# Mutating a helical minibinder against an exonuclease domain-containing protein

The target was an exonuclease domain-containing protein from Rhodobacterales.

Target sequence: MIQPVFIDFEASSLSPVSWPIEAGLAWLDERKVVVESRLIRPRPEWPEDDWNPASEEVHGISRSDLDDAATADDVASWLWETVAGRQLVSDAPEFDQRWLDRLLDRSGPQIDDFDRVVWQAFSDCGEVKAGRLHRVYEKRMNRPIRHRAGDDAACLCHAWLAGVGK

Starting binder sequence: MKMLFALLYYVMEFFKKKKIKVAYFVLKIFKKDEPDEESNKAVKKVQKIFEILDKEEKEFRKIIEELIELEKEYKKKQ

Co-folded model of the target and the binder:
């Protein structure tokens, strides 16, 4: 089973012109959850007026925190090399796809839905391993909502690990 | 601040949480690592509920996005 890379973004808003402000990646290295994240200095062409000040109350990232962040090109390069052709998975793929594409400044790899991936991985020839699925969703029930891309990606990866087991 | 984007966020989180709860409560009853007839039926029912919830979420988001466009047009006339 190829290990997926779980991805999450924080963004300027949820509008159609929103842009990514933080990228988080998490995956399993053997049985350890590895997490990496980066704040993103916006590209000049991204609409500044889409920055929603109320978003700061959700994720805790101030607009000025982005001024010292790595450039979008550097974050894109980091993301591309870290993912290394593995399957991308998120629990909000339509939104994360938008932000991934904007970060890469092109159509990126398809992000698959977390639920679909988990259900497919624990189903074999129409027989479903309900105990594995239960452990996944038990972990998701018990996770705190952190609203930071690294932490939220890591929560998905921990739920995946619970399903995979030993 | 745009209230309609806050509503969109709420809808997305509502459906996400509902899927998690449905799966957790149902699978807790039928949890088995070794499949049997009852657990397979239960999982198929949860999957069907997920499909319904995903469809409803898409409909809610579509309508809210239409309301966002209407608000833009209304404000252009102010």
């Amino acid at each position: 089973m190829i290990q997926p890379v779980f991805i999450d973004f924080e963004a300027s808003s949820l509008s159609p012109v929103s842009w990514p402000i933080e990228a988080g990646l998490a995956w399993l290295d053997e049985r350890k959850v590895v997490v990496e994240s980066r704040l993103i200095r916006p590209r000049p062409e991204w609409p500044e007026d889409d920055w929603n000040p109320a978003s700061e109350e959700v994720h805790g990232i101030s607009r000025s925190d982005l001024d010292d962040a790595a450039t979008a090109d550097d974050v894109a390069s980091w993301l591309w090399e870290t993912v290394a052709g593995r399957q991308l998975v998120s629990d909000a793929p339509e939104f994360d796809q938008r932000w991934l594409d904007r970060l890469l400044d092109r159509s990126g790899p398809q992000i698959d839905d977390f639920d679909r991936v988990v259900w497919q991985a624990f189903s074999d020839c129409g027989e479903v391993k309900a105990g594995r699925l239960h452990r996944v969703y038990e972990k998701r029930m018990n996770r705190p909502i952190r609203h930071r891309a690294g932490d939220d990606a890591a929560c998905l990866c921990h739920a995946w690990l619970a399903g995979v087991g030993k | 601040m745009k209230m309609l984007f806050a509503l969109l966020y709420y809808v997305m989180e509502f459906f996400k949480k509902k899927k998690i709860k449905v799966a957790y409560f149902v699978l807790k009853i039928f949890k088995k690592d070794e499949p049997d007839e009852e657990s397979n039926k239960a999982v198929k029912k949860v999957q069907k509920i997920f499909e319904i919830l995903d469809k409803e979420e898409k409909e809610f988001r579509k309508i809210i996005e239409e309301l966002i466009e209407l608000e833009k047009e209304y404000k252009k006339k102010q």

All structures and binding effects described here were computed rather than measured, and may be mistaken.

## The Trp119 patch and the target's acidic residues

The first candidate, Asn40Met with Val43Asp, was predicted to lower affinity sharply. Val43, on the binder's second helix, had nestled against target Trp119, Val128, Ala130 and Leu133; aspartate kept only Trp119 and Val128. Binder position 40 merely grazed the target either way. Burying a carboxylate in a nonpolar patch was the likely cost, though the mutations were not tested separately. The starting design was retained.

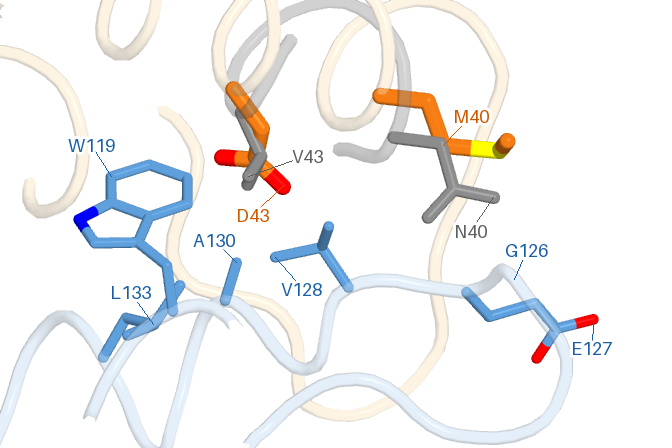
Val43Asp and Asn40Met beside target Trp119, Glu127, Val128, Ala130 and Leu133, with old side chains gray, new ones orange and target residues blue. Dashes in these pictures mark polar contacts in a single prediction; the text goes by what most predictions agree on, which may be fewer bonds.

With Lys16Arg and Leu27Phe, both on the first helix, predicted binding was about as strong as in the starting design. Arginine gave up lysine's salt bridge to target Asp91 and lay against Ile145, near the like charge of Arg140. Phenylalanine kept leucine's contacts with target Leu133 and His134 and added Trp119, Ala130 and Tyr137. Extra packing may have offset poorer electrostatics. Neither mutation was kept.

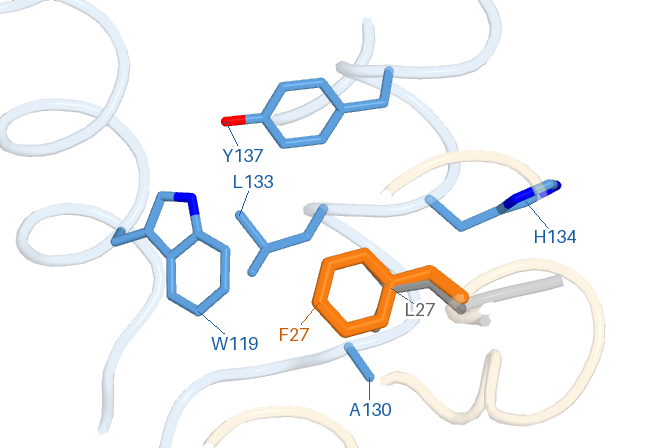
Leu27Phe among target Trp119, Ala130, Leu133, His134 and Tyr137.

Carrying Asn40Val and Arg61His, the binder was expected to attach about as firmly as before. Its position 40 remained at the margin. Farther along the second helix, Arg61 had formed a salt bridge with target Glu94 and leaned on Phe95, whereas the shorter histidine only brushed Glu94. That loss had little apparent cost, and the starting design stayed.

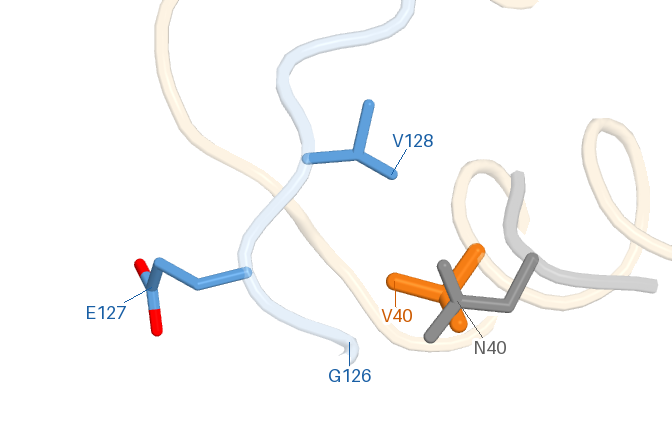
Asn40Val near target Gly126, Glu127 and Val128.

The candidate combining Met3Glu and Arg61Ile was predicted to preserve affinity. Binder position 3 had no lasting contact in either form, and isoleucine at 61 let go of target Glu94 and Phe95 altogether. This again suggested that the arginine contributed little, as is common for salt bridges that compete with water. The pair was not adopted.

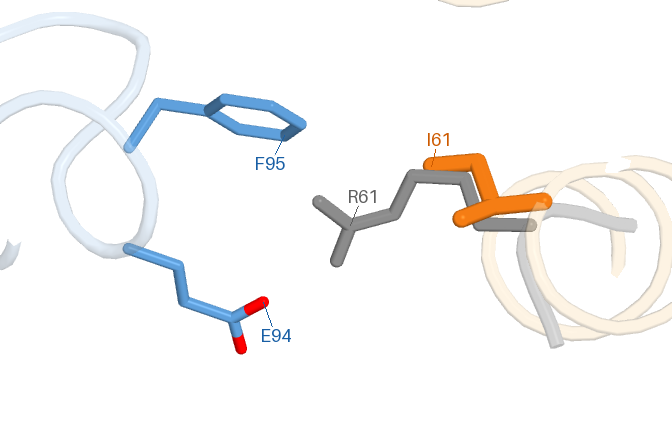
Arg61Ile with target Glu94 and Phe95.

In the Lys16Glu and Ala23Leu candidate, modelled binding was far weaker than in the starting design. Binder Lys16 had paired with target Asp91, and Ala23 had sat against target Tyr137. The mutant could not be placed reliably, so there were no new contacts to read. An acid facing an acid could repel, and leucine could crowd a space suited to alanine; either might have sufficed. Both were discarded.

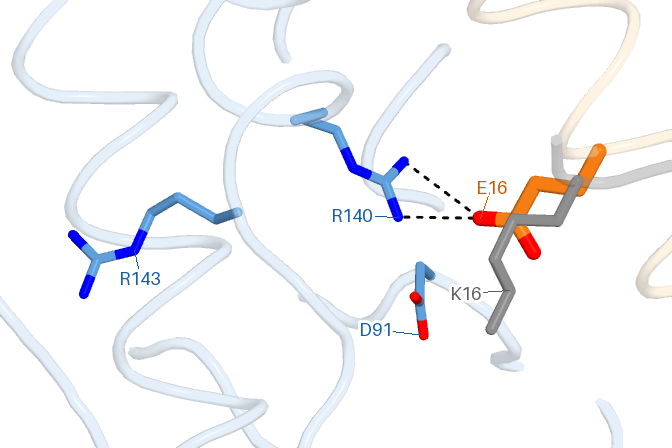
Lys16Glu with target Asp91, Arg140 and Arg143.

With Met12Phe and Lys19Tyr on its first helix, the binder was predicted to hold on about equally well. Phenylalanine kept methionine's contact with target Phe95 and added Ala92, while tyrosine lost lysine's salt bridge to target Asp115 and found no steady partner. Binder Lys16 gained a salt bridge to target Asp113, but some packing elsewhere slipped. The gains and losses may have balanced, and neither mutation was carried forward.

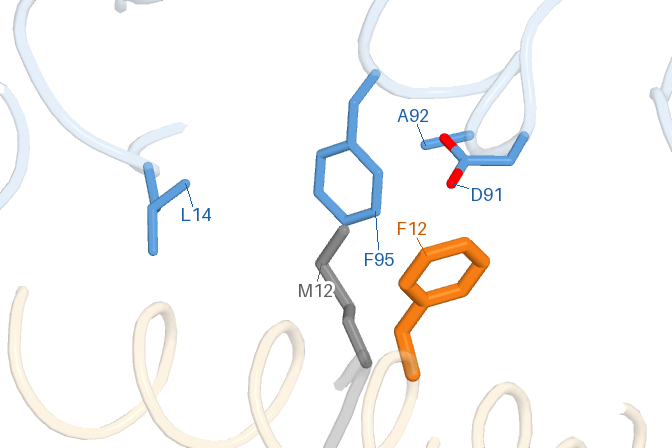
Met12Phe beside target Leu14, Asp91, Ala92 and Phe95.

Ile20Glu with Lys31Arg was computed to leave affinity about unchanged. Binder Ile20 had rested on target Arg140 and Met141; glutamate lay against Tyr137 and Arg140 and formed salt bridges with Arg140 and Arg143. These basic neighbours probably compensated for putting a charge in place of a hydrophobic group. In the binder's loop, Arg31 touched target His134 as lysine had. The starting sequence remained the best design so far.

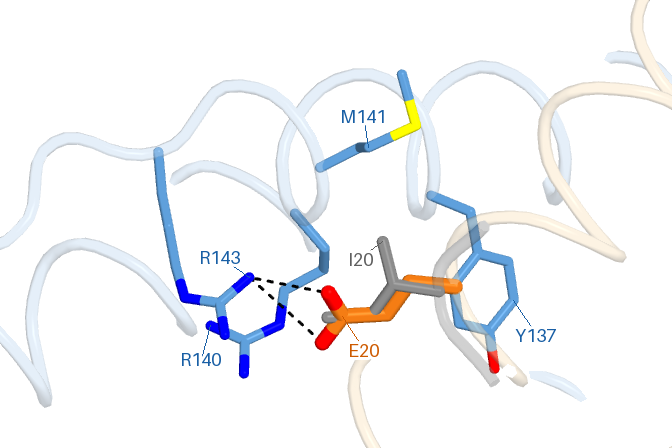
Ile20Glu among target Tyr137, Arg140, Met141 and Arg143.

## The target's Leu14 loop and the binder's connecting loop

In the Phe5Asn and Glu57Lys candidate, predicted binding was stronger than in the starting design. Phe5, early in the binder's first helix, had covered target Leu14 and Ser15; asparagine instead hydrogen-bonded to the Leu14 backbone. On the binder's second helix, Glu57 had lacked a steady partner, but lysine formed a salt bridge with target Glu94, taking over from binder Arg61, which still lay against that residue.

An amide suits an exposed loop backbone, and a positive charge suits an acidic neighbour, so either mutation could have supplied the gain. Both were kept in the new best design so far.

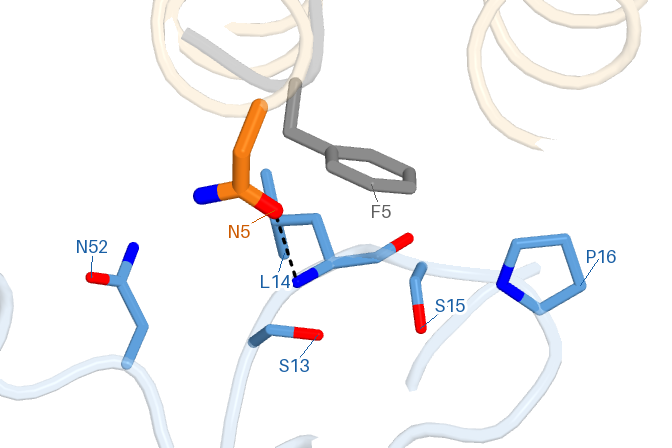
Phe5Asn beside target Ser13, Leu14, Ser15, Pro16 and Asn52.

Given Lys2Arg and Lys32Gly, this new binder was expected to attach with much the same firmness. Arginine, like lysine, only skimmed the target around Asn52. In the loop joining the binder's helices, Lys32 had made main-chain hydrogen bonds to the backbone of target Ala130 and Gly131, while glycine scarcely reached Gly131. The contacts did not explain why losing those bonds cost so little. Neither mutation was retained.

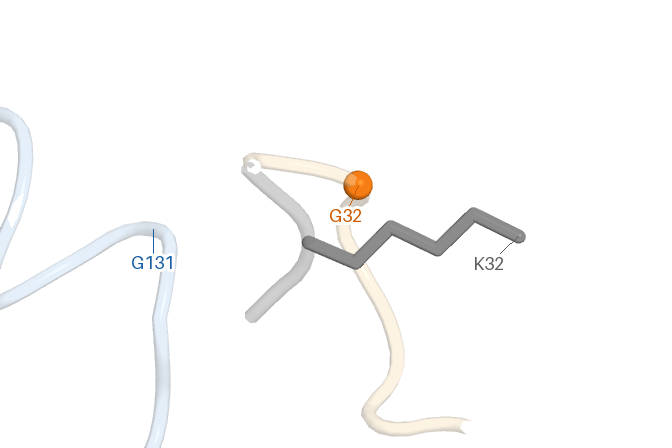
Lys32Gly next to target Gly131.

The Asp33Glu and Arg61Lys candidate was predicted to maintain affinity. Both substitutions conserved charge and partners: glutamate still formed the loop's salt bridge with target Arg135, and lysine still lay along target Glu94 and Phe95. Binder Lys32 lost its backbone bond to target Ala130 without evident penalty. The best design so far stood.

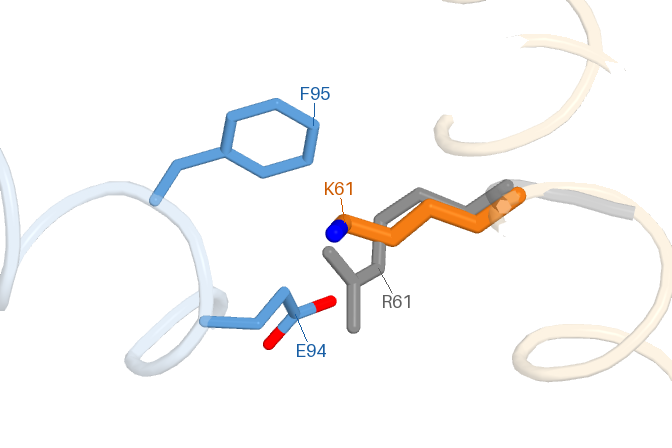
Arg61Lys against target Glu94 and Phe95.

## The hydrophobic faces of the helices

With Leu8Ile and Leu27Met on the first helix, computed binding was weaker than in the best design so far. Binder Leu8 had spanned target Leu14 and Phe95, but isoleucine reached only Phe95, and binder Asn5 lost its hydrogen bond to the Leu14 backbone. Methionine at 27 kept the same target neighbours, Ala130, Leu133 and His134. The contacts pointed toward a poor fit for a beta-branched side chain at position 8, without clearing the methionine. Both were dropped.

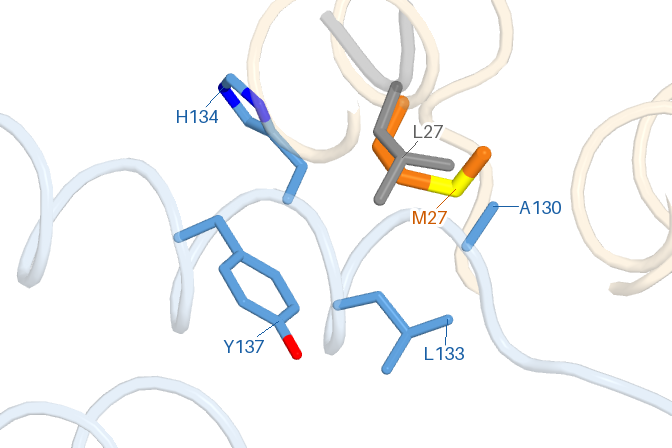
Leu27Met among target Ala130, Leu133, His134 and Tyr137.

Carrying Val43Leu and Val46Tyr, the binder was predicted to attach far less firmly. Both valines had pressed against target Trp119 from the second helix. Leucine kept target Trp119 and Val128 but lost Ala130, tyrosine made no stable contact, and binder Phe50 came away from target Tyr137. The larger side chains probably disrupted a close fit around the tryptophan ring, though their separate effects were unknown. The pair was rejected.

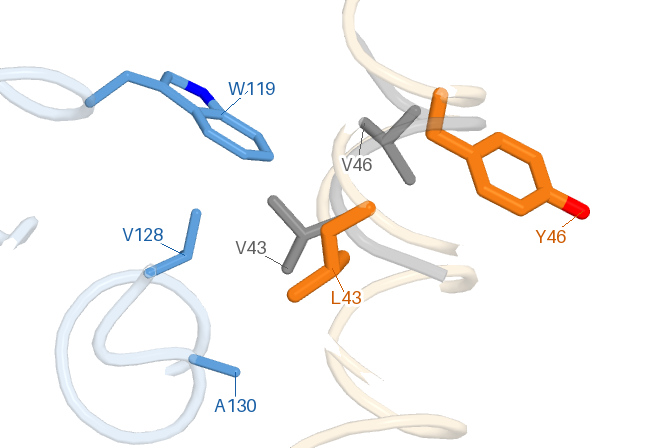
Val43Leu and Val46Tyr with target Trp119, Val128 and Ala130.

Leu8Met with Ile68Met was predicted to enhance affinity. Methionine at 8 touched both target Leu14 and Phe95, as leucine had and isoleucine had not. Late in the binder's second helix, Met68 settled onto target Ser15, which Ile68 had only grazed. Binder Asn5 also gained contacts with target Ser13 and Asn52 and a hydrogen bond to Ser55.

Flexible, unbranched side chains may have let this end of the binder seat more closely, but the credit could not be divided. Both joined Phe5Asn and Glu57Lys in the best design so far.

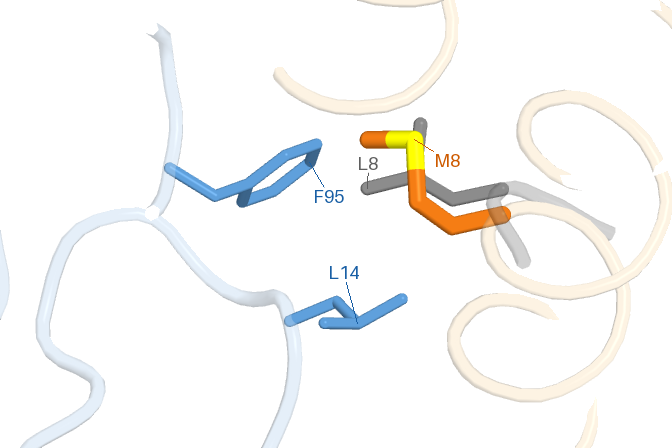
Leu8Met with target Leu14 and Phe95.

In the Lys16Arg and Val46Ile candidate, modelled binding was about as strong as in that updated design. Arginine again left target Asp91 for Ile145 and the vicinity of Arg140. Isoleucine stayed on target Trp119, suggesting that position 46 could accept a small aliphatic enlargement. Binder Val43 lost target Ala130 here too, so that loss alone was unlikely to explain the earlier large drops. Neither mutation was kept.

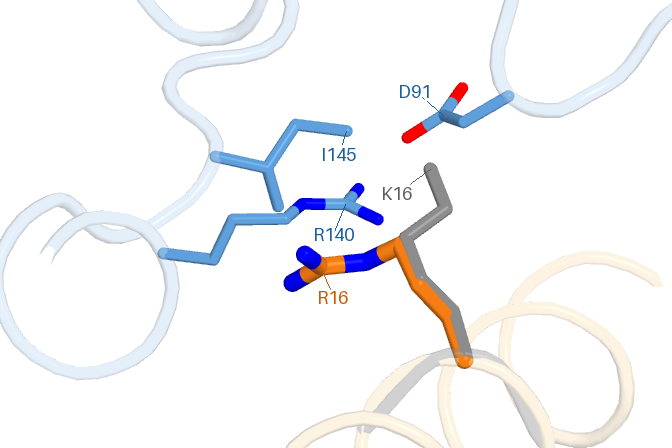
Lys16Arg with target Asp91, Arg140 and Ile145.

## The rim near the binder's N-terminus and loop

Bearing Lys2Arg and Met12Leu, the binder was expected to hold the target about as firmly as before. Arginine turned a glancing approach to target Pro53 into a steady contact, and leucine replaced methionine against target Phe95. Elsewhere, binder Asn40 gained a hydrogen bond to the backbone of target Val128, while binder Arg61 approached the like-charged target Arg98. These shifts brought no clear benefit, and the pair was set aside.

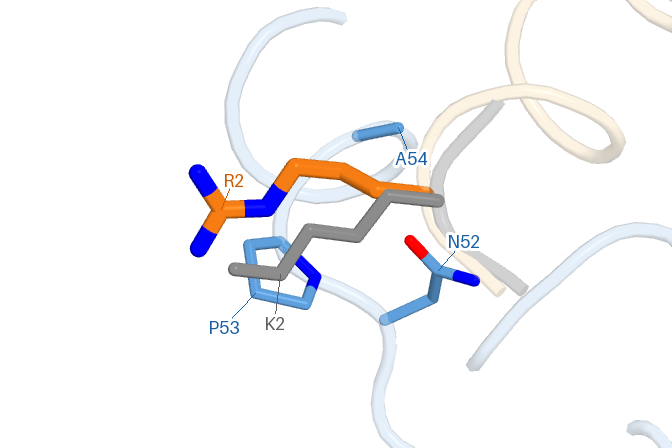
Lys2Arg near target Asn52, Pro53 and Ala54.

Ala6Lys with Val46Ile was predicted to be neutral for affinity. Lysine reached from the first helix onto target Ala54, which alanine had hardly touched, but formed no salt bridge. Isoleucine once more preserved the contact with target Trp119. A little extra surface at the rim seemed to be worth little, and the best design so far was unchanged.

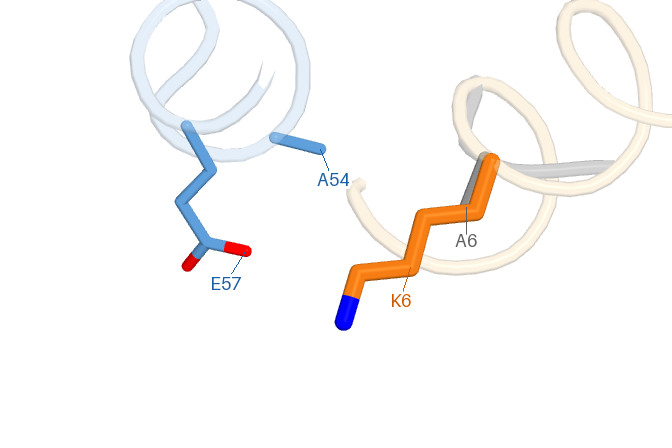
Ala6Lys near the target's Ala54 and Glu57.

For Met1Ser with Lys32Gly, computed binding roughly matched the best design so far. Serine's backbone hydrogen-bonded to target Asn52, which methionine had only brushed. Glycine this time kept the backbone bond to target Gly131 while losing that to Ala130. Both glycine candidates suggested that the lysine side chain was dispensable, as one might expect for a main-chain contact. Neither mutation was adopted.

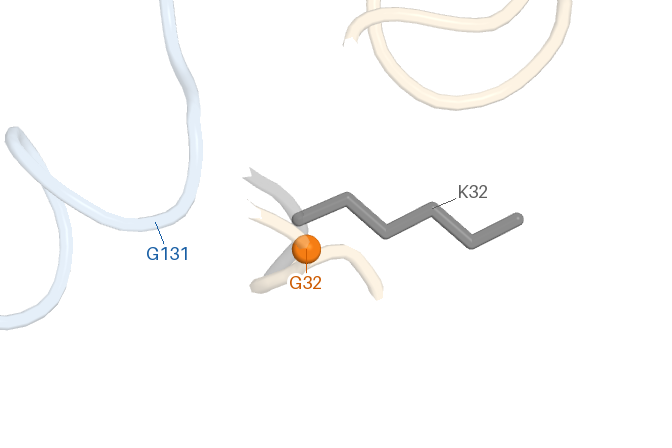
Lys32Gly alongside target Gly131.

Carrying Lys28Ser and Asp33Asn, the binder was predicted to attach with about equal firmness. Serine, late in the first helix, retained only a trace of lysine's contact with target His134, and neutral asparagine lost the loop's salt bridge to target Arg135. Both interactions therefore appeared expendable, but removing them offered no advantage, and the original residues stayed.

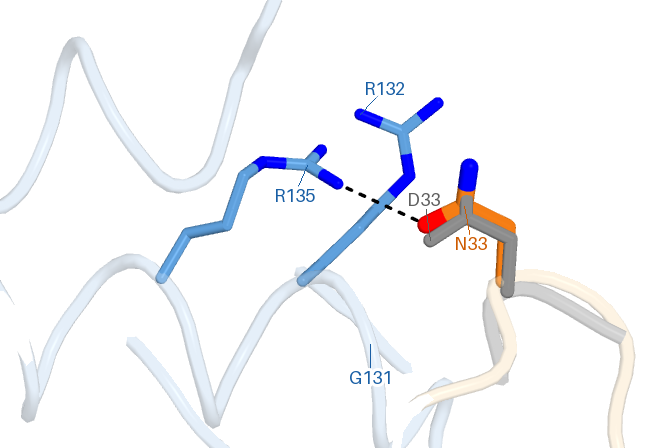
Asp33Asn near target Gly131, Arg132 and Arg135.

## The whole interface

The best design overall carried Phe5Asn, Leu8Met, Glu57Lys and Ile68Met. It was predicted to bind far better than the starting design, with a confidently modelled interface.

Final binder sequence: MKMLNALMYYVMEFFKKKKIKVAYFVLKIFKKDEPDEESNKAVKKVQKIFEILDKEKKEFRKIIEELMELEKEYKKKQ

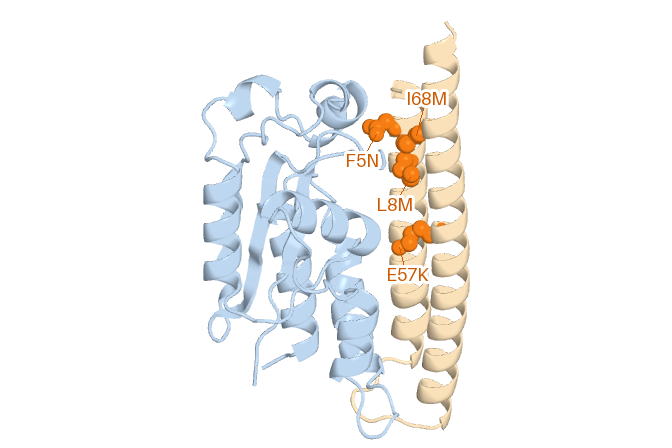
The final complex, with the target pale blue, the binder pale orange and the side chains of Phe5Asn, Leu8Met, Glu57Lys and Ile68Met as orange spheres.

The predictions favored compact nonpolar side chains against target Trp119: valine at binder position 43 and valine or isoleucine at 46, alongside the unchanged Gln47 and Phe50. Around the target's Leu14 loop, they favored a hydrogen-bonding asparagine at binder position 5, methionine at 8 spanning target Leu14 and Phe95, and methionine at 68 against target Ser15. Lysine at binder position 57 complemented target Glu94. Because mutations came in pairs, these individual preferences remained inferences.

Along the binder's first helix, the models accepted either basic residue at 16, methionine, leucine or phenylalanine at 12, and leucine or phenylalanine at 27. They were largely indifferent to the changes tried at the N-terminal tip, in the connecting loop and at position 61, even when a salt bridge disappeared.

The changes to avoid were those in the pairs with the largest predicted losses, most plausibly a charge at binder position 43, substantial added bulk across 43 and 46, and an acid at 16 combined with a larger residue at 23. Isoleucine at 8 together with methionine at 27 was also disfavored, though less severely.